Editing a minibinder against a Phycisphaeraceae winged helix-turn-helix regulator

The binder covered a two-part surface on a winged helix-turn-helix transcriptional regulator from a Phycisphaeraceae bacterium: a hydrophobic helical patch near the N-terminus and the exposed edge of a strand near the C-terminus. The 92-residue minibinder met the patch with its first two helices and laid its own strand along that edge. All structures and binding outcomes here are computational predictions, and none has been measured experimentally.

Target sequence, possibly one domain of the protein: MTIDRETDDAPDRPDGDHVIPEMLALSDPVHRRLLMRLSLGSATADTLAALVGLELSEVQRGLEHLVEIRLVVRQREGVGHEMFYDLDPRAAFTPDGEFTRIVIRCDNGMLSEIELRVLTAEWM

Starting binder: MIKNVLKFLDIQIKGFKKTLKKFENSKDKNSKKTKRKIEFAKANIKSAKETRKDVLKNPKKYEKYPFPIIAKVSFYFEGEPEFPSIPGYIYQ

The predicted pose of the binder on its target:
Amino acid sequence: MTIDRETDDAPDRPDGDHVIPEMLALSDPVHRRLLMRLSLGSATADTLAALVGLELSEVQRGLEHLVEIRLVVRQREGVGHEMFYDLDPRAAFTPDGEFTRIVIRCDNGMLSEIELRVLTAEWM
Amino acid sequence: MIKNVLKFLDIQIKGFKKTLKKFENSKDKNSKKTKRKIEFAKANIKSAKETRKDVLKNPKKYEKYPFPIIAKVSFYFEGEPEFPSIPGYIYQ
């Protein structure tokens, strides 16, 4: 028996019809910084680390998690096959004054609108 | 440490249970829209409970999650006539 079987017994994300992993991920300022930067355009992990001022390994772990929960997509671009990251098309970030509005579309057609009040200089 | 994550998950469970009860008791509980809201609430309760178990089993995995500051969460269906959003939660 292996760990993969325990992972297989964990809840599969059935058709993206729940939002708990996304809400928990949004509670982490590292994830929010990465998502906000990606809302301005795709980037490599190295570029994101430089832009947000974090170590590459921390950015890579954050990006891997965001890809797993389908808030970020990973793409190969160009001749060198560089790995670029971009927001998943199902997610949109819209700054609106002191709020950031995040809309996540689930596979069942439900939209989850999350309004975060910015109380600190998290926007850099 | 994991106290904030457990509190967050407990708030979600309680809120989705309240939302589920509201729609299961409504006159239009058999409509397509209401059935989808019921299914969504059930899925989130299940996901939050399973995540809560994982937090207790693997606390080191969750020790770095910060306390949520303030959030309002609304749920609605894309492309349908405007309906009042499902009430969300304000954290803090």
């Amino acid at each position: 028996m292996t760990i993969d079987r325990e992972t297989d017994d964990a809840p599969d994300r059935p058709d993206g019809d729940h939002v708990i992993p996304e809400m928990l991920a949004l509670s982490d300022p590292v994830h929010r910084r990465l998502l906000m930067r990606l809302s301005l355009g795709s980037a490599t992990a190295d570029t994101l680390a430089a832009l947000v001022g974090l170590e590459l390994s921390e950015v890579q772990r954050g990006l891997e998690h965001l890809v797993e929960i389908r808030l970020v997509v990973r793409q190969r671009e160009g001749v060198g096959h560089e790995m670029f990251y971009d927001l998943d098309p199902r997610a949109a970030f819209t700054p609106d004054g002191e709020f950031t509005r995040i809309v996540i579309r689930c596979d069942n057609g439900m939209l989850s609108e999350i309004e975060l009040r910015v109380l600190t200089a998290e926007w850099m | 440490m994991i106290k904030n994550v457990l509190k967050f998950l407990d708030i979600q469970i309680k809120g989705f249970k309240k939302t589920l009860k509201k729609f299961e008791n409504s006159k239009d509980k058999n409509s397509k829209k209401t059935k989808r809201k019921i299914e969504f609430a059930k899925a989130n309760i299940k996901s939050a409970k399973e995540t809560r178990k994982d937090v207790l089993k693997n606390p080191k995995k969750y020790e770095k999650y910060p306390f949520p500051i303030i959030a309002k969460v609304s749920f609605y269906f894309e492309g349908e006539p405007e309906f009042p959003s499902i009430p969300g939660y304000i954290y803090q």

Each variant was made from the best design so far, called the parent, and compared with it. Edited residues always belong to the binder.

1. Leu9Glu with Phe77Gln ranked far below the parent, the starting design. Leu9, in the first helix, had only grazed target Ile20, while Phe77, at the end of the strand, had rested on target Gly109 and Met110. Both edits put polar groups in place of hydrophobic ones. The variant could not be placed reliably on the target, and either edit may have been responsible.

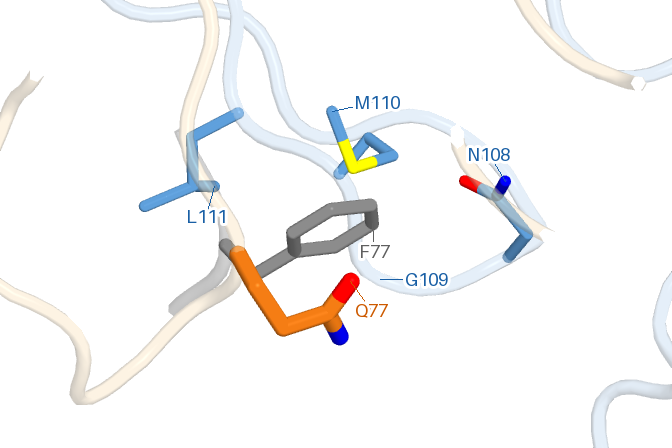
Phe77Gln near target Gly109, Met110 and Leu111, with the old side chain gray, the new one orange and target residues blue, as in all close-ups. In every panel, a dashed line is a polar contact in that particular model; the text counts only contacts that most of the models share.

2. Leu9Lys alone was predicted to weaken binding greatly, and it too left the binding mode uncertain. Losing a marginal contact with target Ile20 hardly explained so large an effect. Leu9 may instead have helped hold the binder's helices together, a job that a charged side chain would do poorly.

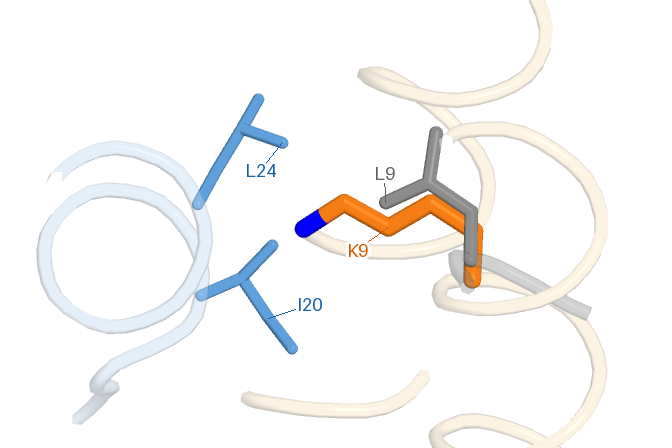
Leu9Lys beside target Ile20 and Leu24, with the variant laid onto the parent's pose.

3. Phe8Leu, Lys72Glu and Phe75Trp together were expected to reduce affinity. Phe8, in the first helix, had covered target Met23 and Leu24. On the strand, Lys72 had made a backbone hydrogen bond with target Glu115, and Phe75 had sat against target Val19, Met110 and Ser112. No dependable complex emerged. Charge repulsion from Glu72 and crowding by tryptophan were plausible causes, but neither was isolated.

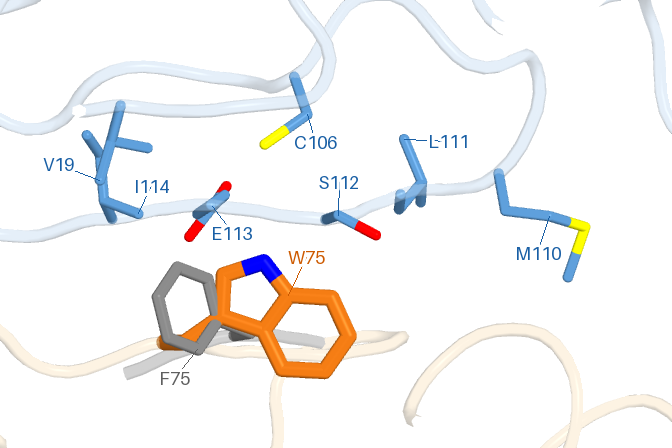
Phe75Trp among target Val19, Met110, Ser112 and Ile114.

4. Pro66Asn and Phe77Ile ranked higher, and the pair became the new parent. Loop residue Pro66 had brushed target Ser27 and Pro29, whereas asparagine found no steady partner. Ile77 kept the hydrophobic contact with target Met110 but not the one with Gly109. Binder Lys64 no longer lay close to target Arg61, which may have eased repulsion. However, binder Phe75 lost target Met110 and binder Glu78 lost its salt bridge to target Arg105, so the contacts gave no clear reason for the gain.

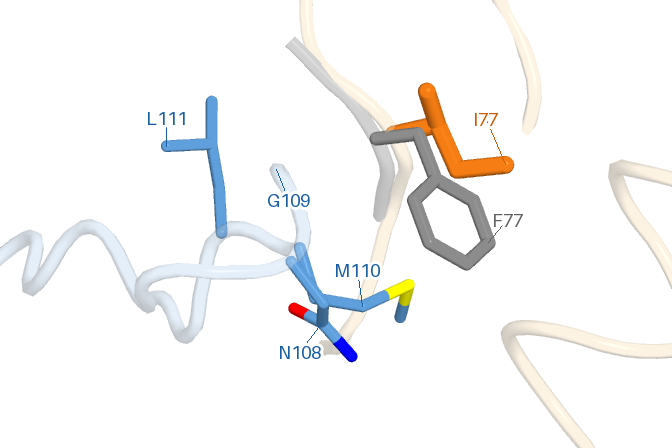
Phe77Ile beside target Gly109 and Met110.

5. The combination of Ala43Gly, Asn44Arg and Glu78Leu was predicted to weaken binding severely. In the second helix, Ala43 had touched target Asp17, and Asn44 had fitted against target His18 and Ile20 while hydrogen-bonding to the backbone of Val19. Glu78, just beyond the strand, had made only light contacts. No reliable pose was found. Glycine tends to loosen helices, and arginine may have been too long to replace the asparagine's short polar link.

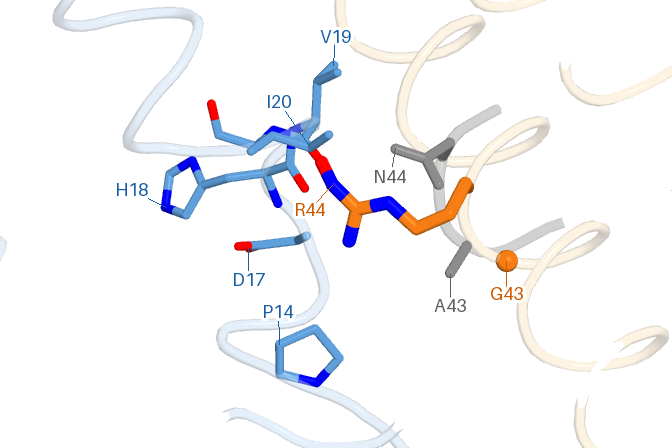
Asn44Arg and Ala43Gly facing target Asp17, His18, Val19 and Ile20.

6. Val5Ala with Phe75Val ranked much lower. Shortening Val5 removed the first helix's faint contact with target Leu24. Phe75 had reached target Val19 and Ser112, spanning the two parts of the site, but valine merely skimmed target Met110 and Leu111. The lost ring was the likelier cause, though it was not tested alone. The salt bridge from binder Glu78 to target Arg105 returned without rescuing the variant.

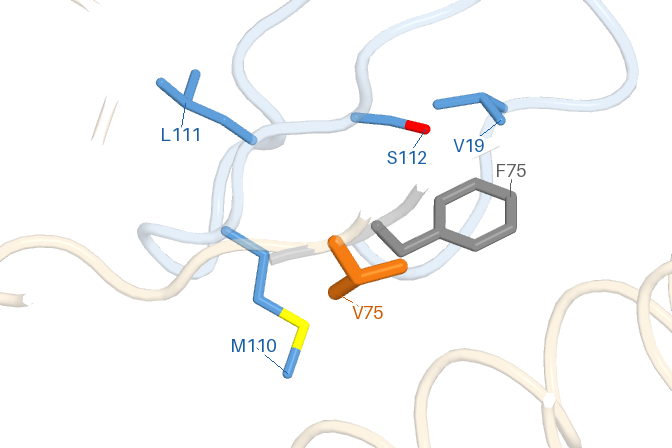
Phe75Val near target Val19, Met110, Leu111 and Ser112.

7. Phe40Leu, Phe67Tyr and Lys72Arg were expected to reduce affinity sharply. From the second helix, Phe40 had contacted target Asp17, His18 and Met110. Loop residue Phe67 had just reached target Ser27, and Lys72 had lain along target Glu115, paired through the backbone. Each edit was chemically conservative, yet the variant had no trustworthy placement. Leucine may have been too small to bridge the surfaces that Phe40 joined.

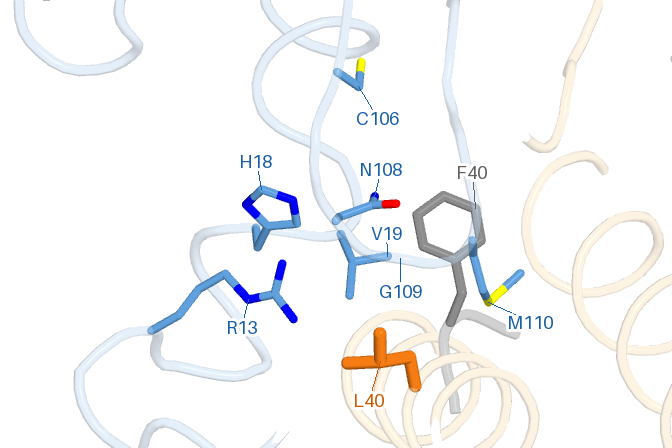
Phe40Leu near target His18, Val19 and Met110.

8. Pairing Leu9Ser with Gln12Met gave a far lower ranking and an unresolved complex. Gln12, in the first helix, had leaned on target Ile20 and Met23, neighbors that should in principle suit methionine. Serine, like glutamate and lysine before it, took away the hydrophobic bulk of Leu9. Since replacing that leucine alone had been so costly, this variant said little about Met12.

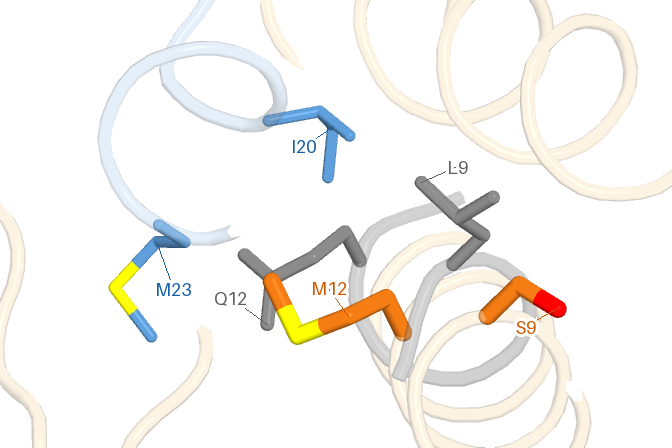
Gln12Met and Leu9Ser beside target Ile20 and Met23.

9. Ala71Gln and Phe75Leu, both on the strand, were predicted to weaken binding markedly. Ala71 had been in slight contact with target Glu115, and Phe75 had been seated against target Val19 and Ser112. The new contacts could not be determined with confidence. Tryptophan, valine and leucine at position 75 had now all appeared in lower-ranked variants, suggesting a close fit for phenylalanine, although each came with other edits.

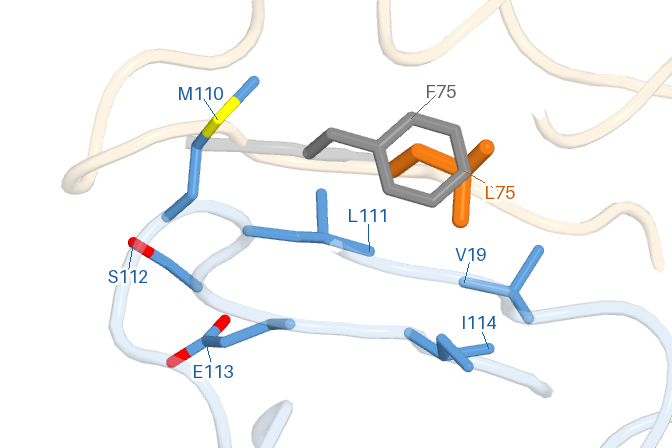
Phe75Leu among target Val19, Met110 and Ser112.

10. Lys37Arg, Asn44Pro and Glu78Trp ranked below the parent by a large margin and gave no credible pose. Lys37, in the second helix, had been at the fringe of target Met110, and Glu78 at the fringe of target Arg105, Gly109 and Leu111. Asn44Pro was the most suspicious edit, because proline disrupts helices and cannot donate the hydrogen bond that asparagine made to the backbone of target Val19.

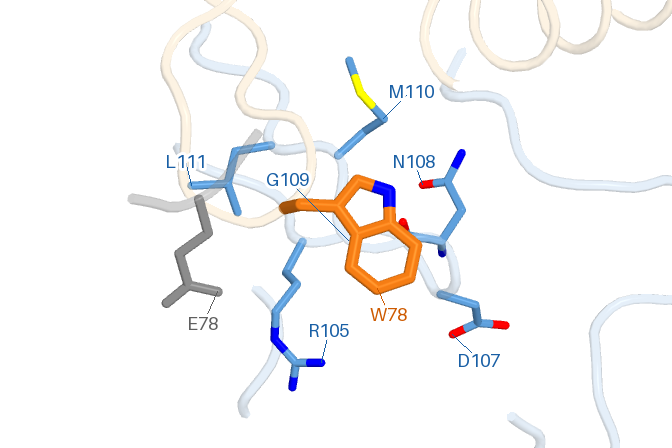
Glu78Trp near target Arg105, Gly109 and Leu111, with the variant laid onto the parent's pose.

11. Phe8Leu, Lys64Phe and Ala71Trp were expected to cause a large drop in affinity. Leu8 still touched target Leu24, now joined by binder Leu9, but no longer reached target Met23. In the loop, Phe64 lay against target Ser27 and Asp28, giving up the salt bridge that lysine had made with Asp28. Trp71, for all its size, only skirted target Glu115 and Leu116. The added aromatic bulk apparently did not repay the lost contacts.

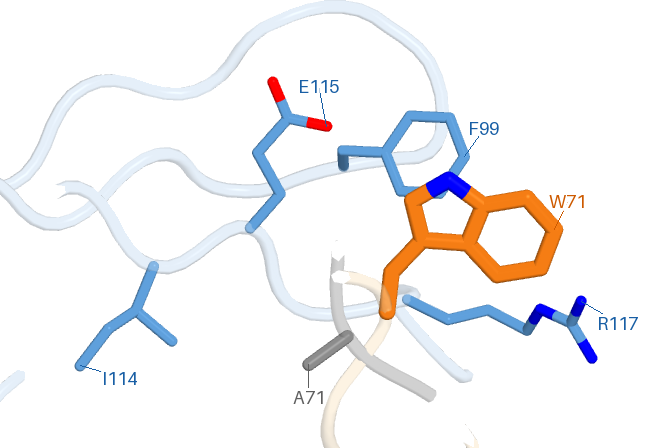
Ala71Trp near target Phe99, Glu115 and Arg117.

12. Arg36Tyr, a single edit in the second helix, ranked lower. Arginine had hydrogen-bonded to the backbone of target Asn108. Tyrosine instead bonded to target Asp17 and the Leu111 backbone, and nestled against Met110 and Leu111. The pose shifted: binder Asn66 gained hydrogen bonds to target Arg32, but binder Phe40 traded target His18 and Met110 for Leu111, and binder Lys72 lost its backbone bond to target Glu115. A richer local fit seemed to have come at the expense of strand pairing.

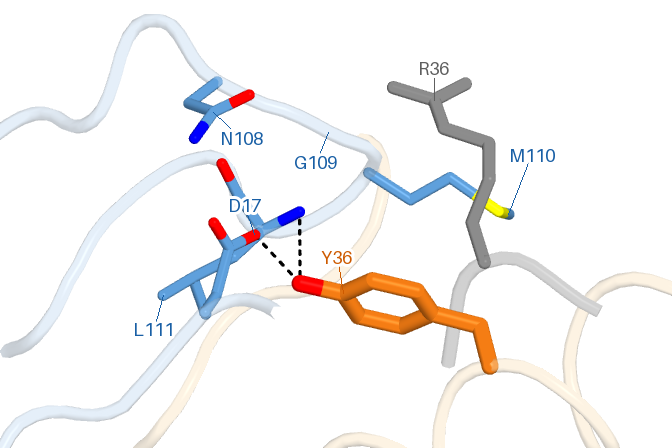
Arg36Tyr among target Asp17, Asn108, Met110 and Leu111.

13. Ser47Gln, Tyr65Trp and Ser74Phe were predicted to weaken binding substantially. Ser47, in the second helix, had sat close to target His18 and Ile20. Loop residue Tyr65 had covered target Leu24, Ser27 and Asp28, and strand residue Ser74 had paired with the backbone of target Glu113. Every edit added bulk, so crowding was possible, but the complex was too uncertain to show where.

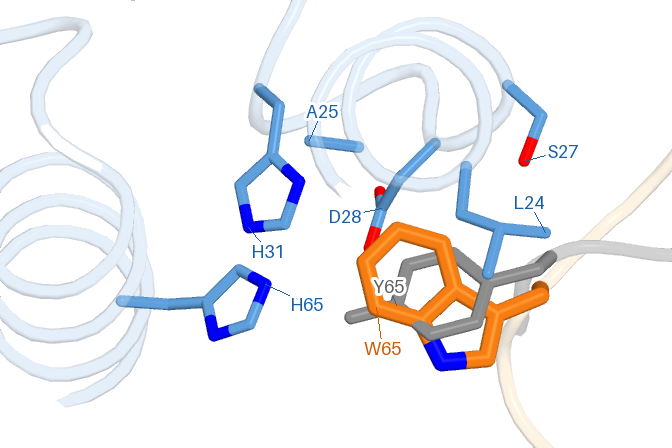
Tyr65Trp near target Leu24, Ser27 and Asp28.

14. With Tyr62Ile and Ile70His, the ranking fell steeply. Both lay in the loop leading into the strand, where Tyr62 had helped cover target Leu24 and Ile70 had lightly touched target Glu115 and Leu116. No convincing binding mode remained. Shorter reach at position 62 or greater polarity at position 70 could have unsettled the loop.

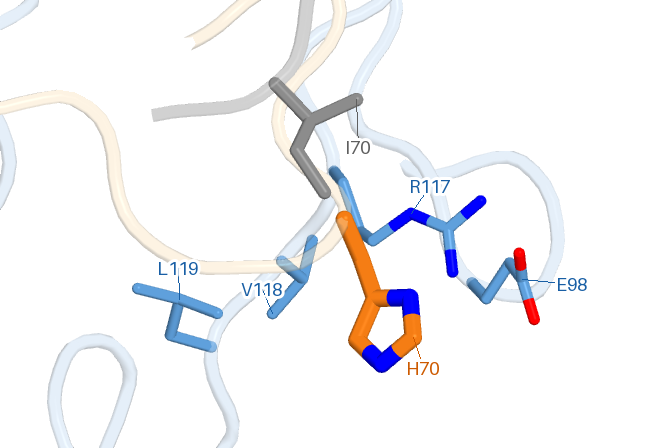
Ile70His near target Arg117, Val118 and Leu119, with the variant laid onto the parent's pose.

15. Thr51Ile, Tyr76Arg and Ile77Leu were expected to enhance affinity, and all were carried forward. In the second helix, Thr51 had hardly reached target Ile20 and Leu24, whereas isoleucine settled against Ile20 and Pro21. Arg76 preserved tyrosine's backbone bond to target Leu111 and its contacts with Leu111 and Glu113, and added a salt bridge to Glu113. Leu77 stayed on target Met110, while binder Arg36 lost its bond to target Asn108. Better hydrophobic coverage and charge pairing were both reasonable explanations, but could not be separated.

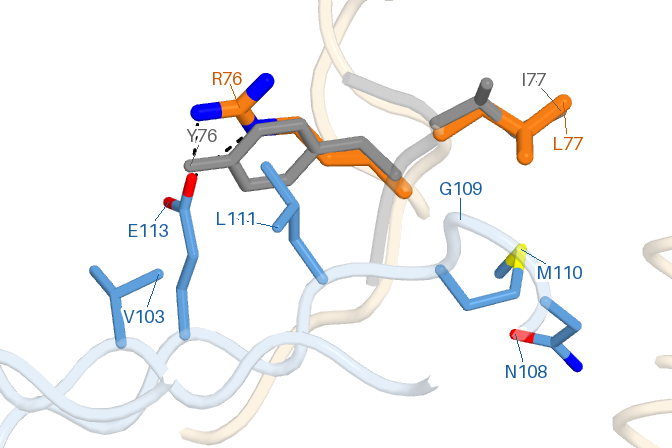
Tyr76Arg and Ile77Leu along target Met110, Leu111 and Glu113.

16. Lys72Leu left predicted affinity essentially unchanged, and the parent was retained. Lysine had run alongside target Glu115 with a backbone hydrogen bond, whereas leucine contacted target Met23 and Ser112. Binder Val73 lost target Met23 and Ile114, and binder Arg76 lost its salt bridge. In exchange, binder Phe40, Asn44 and Ile69 gained contacts with target Val19, Ile20 and Arg117, respectively. The gains and losses appeared to cancel.

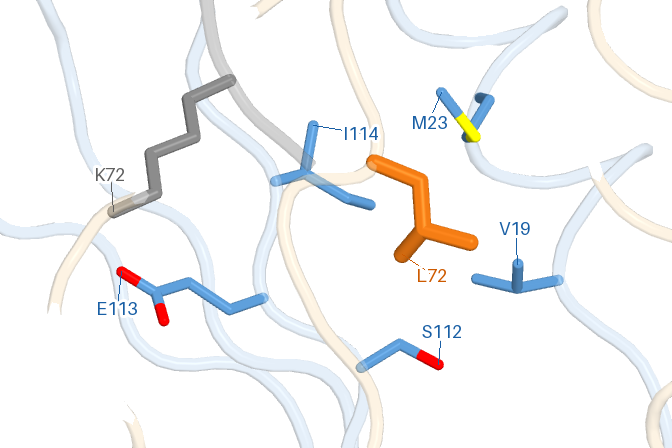
Lys72Leu near target Met23, Ser112 and Glu113, with the old binder laid onto the new pose.

17. Ala71Lys was predicted to strengthen binding and became the parent. In the preceding parent, Ala71 had touched target Phe99 and paired with the backbone of target Glu115. Lysine kept both interactions, laid its side chain along Glu115 and formed a salt bridge with it. Elsewhere, binder Asn44 gained a bond to the target Ile20 backbone and binder Phe67 reached target Met23, while binder Phe8 left target Leu24 and binder Arg76 lost its bridge to target Glu113. A flexible, positive side chain probably suited this acidic edge, an advantage that the earlier glutamine and tryptophan lacked.

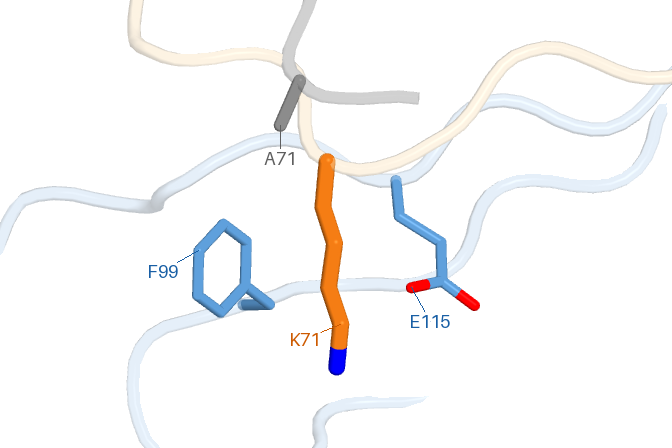
Ala71Lys beside target Phe99 and Glu115.

18. Lys72Ser ranked lower. In this parent, Lys72 had stretched across target Glu113 and Glu115 and formed a salt bridge with Glu113. Serine retained the backbone pairing and added a hydrogen bond to Glu115, and binder Asn66 gained one to target Arg32. However, the Glu113 bridge disappeared, as did the one from binder Lys71 to target Glu115. Leucine had been tolerated in a parent without these bridges, so serine's cost may have reflected both lost charge pairing and smaller size.

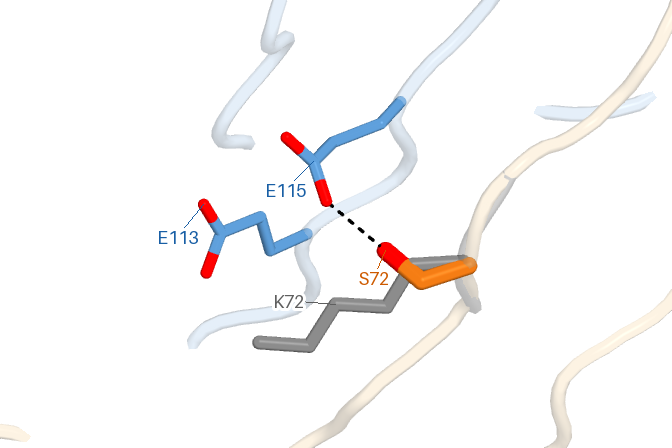
Lys72Ser beside target Glu113 and Glu115.

19. Arg36Met, Ala48Ile and Ser74Tyr were expected to reduce affinity, so the parent stood. Met36 made firmer contact with target Asn108 than arginine had, and Ile48 touched target Ile20 as alanine had. Tyr74 kept the backbone pairing with target Glu113 and added packing and another hydrogen bond there. Binder Phe8 and Leu9 replaced Val5 on target Leu24, but binder Gln12 lost target Ile20 and binder Asn44 lost its bond to that residue's backbone. The larger Ile48 may have displaced these neighbors, though no variant isolated it.

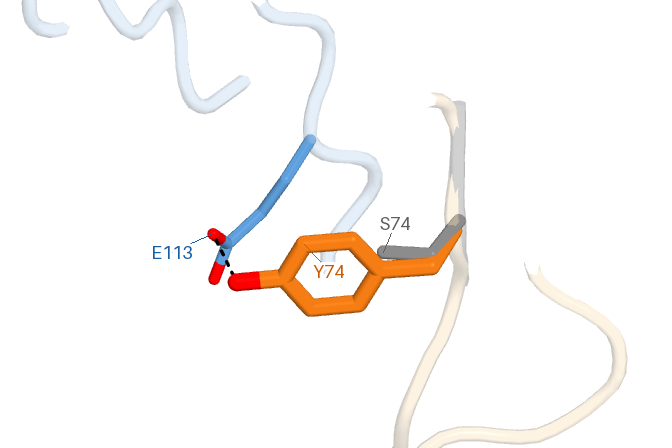
Ser74Tyr beside target Glu113.

The best design overall was variant 17, which carried Thr51Ile, Pro66Asn, Ala71Lys, Tyr76Arg and Phe77Leu relative to the start. It ranked far above the starting binder, with a confidently predicted interface.

Final binder: MIKNVLKFLDIQIKGFKKTLKKFENSKDKNSKKTKRKIEFAKANIKSAKEIRKDVLKNPKKYEKYNFPIIKKVSFRLEGEPEFPSIPGYIYQ

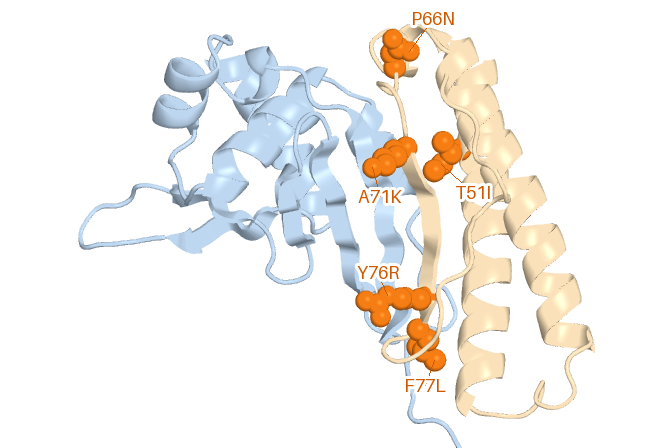
The whole final complex, with the target pale blue, the binder pale orange and the side chains that differ from the start shown as orange spheres.

On the target's helical patch, the predictions favored close, largely hydrophobic coverage of Ile20, Pro21, Met23 and Leu24, supplied by binder Val5, Phe8, Gln12, Ile51, Tyr62, Tyr65 and Phe67. Beside target Ile20, the best design kept small side chains at positions 47 and 48, and Asn44 to hydrogen-bond with the target backbone. Phe40 and Phe75 joined this region to the target strand, and no variant that replaced either ranked higher.

Along the target strand, the predictions favored continuous backbone pairing from Gly109 to Arg117, hydrophobic side chains at binder positions 73 and 77 against target Ile114 and Met110, and lysines at 71 and 72 facing target Glu115 and Glu113. The clearest evidence came from single edits, which argued for lysine at 71 and against lysine in place of Leu9, serine at 72 and tyrosine at 36. More broadly, the predictions disfavored polar replacements for Leu9 and bulky side chains that gained local contacts while disturbing the strand pairing or the fit around target Ile20.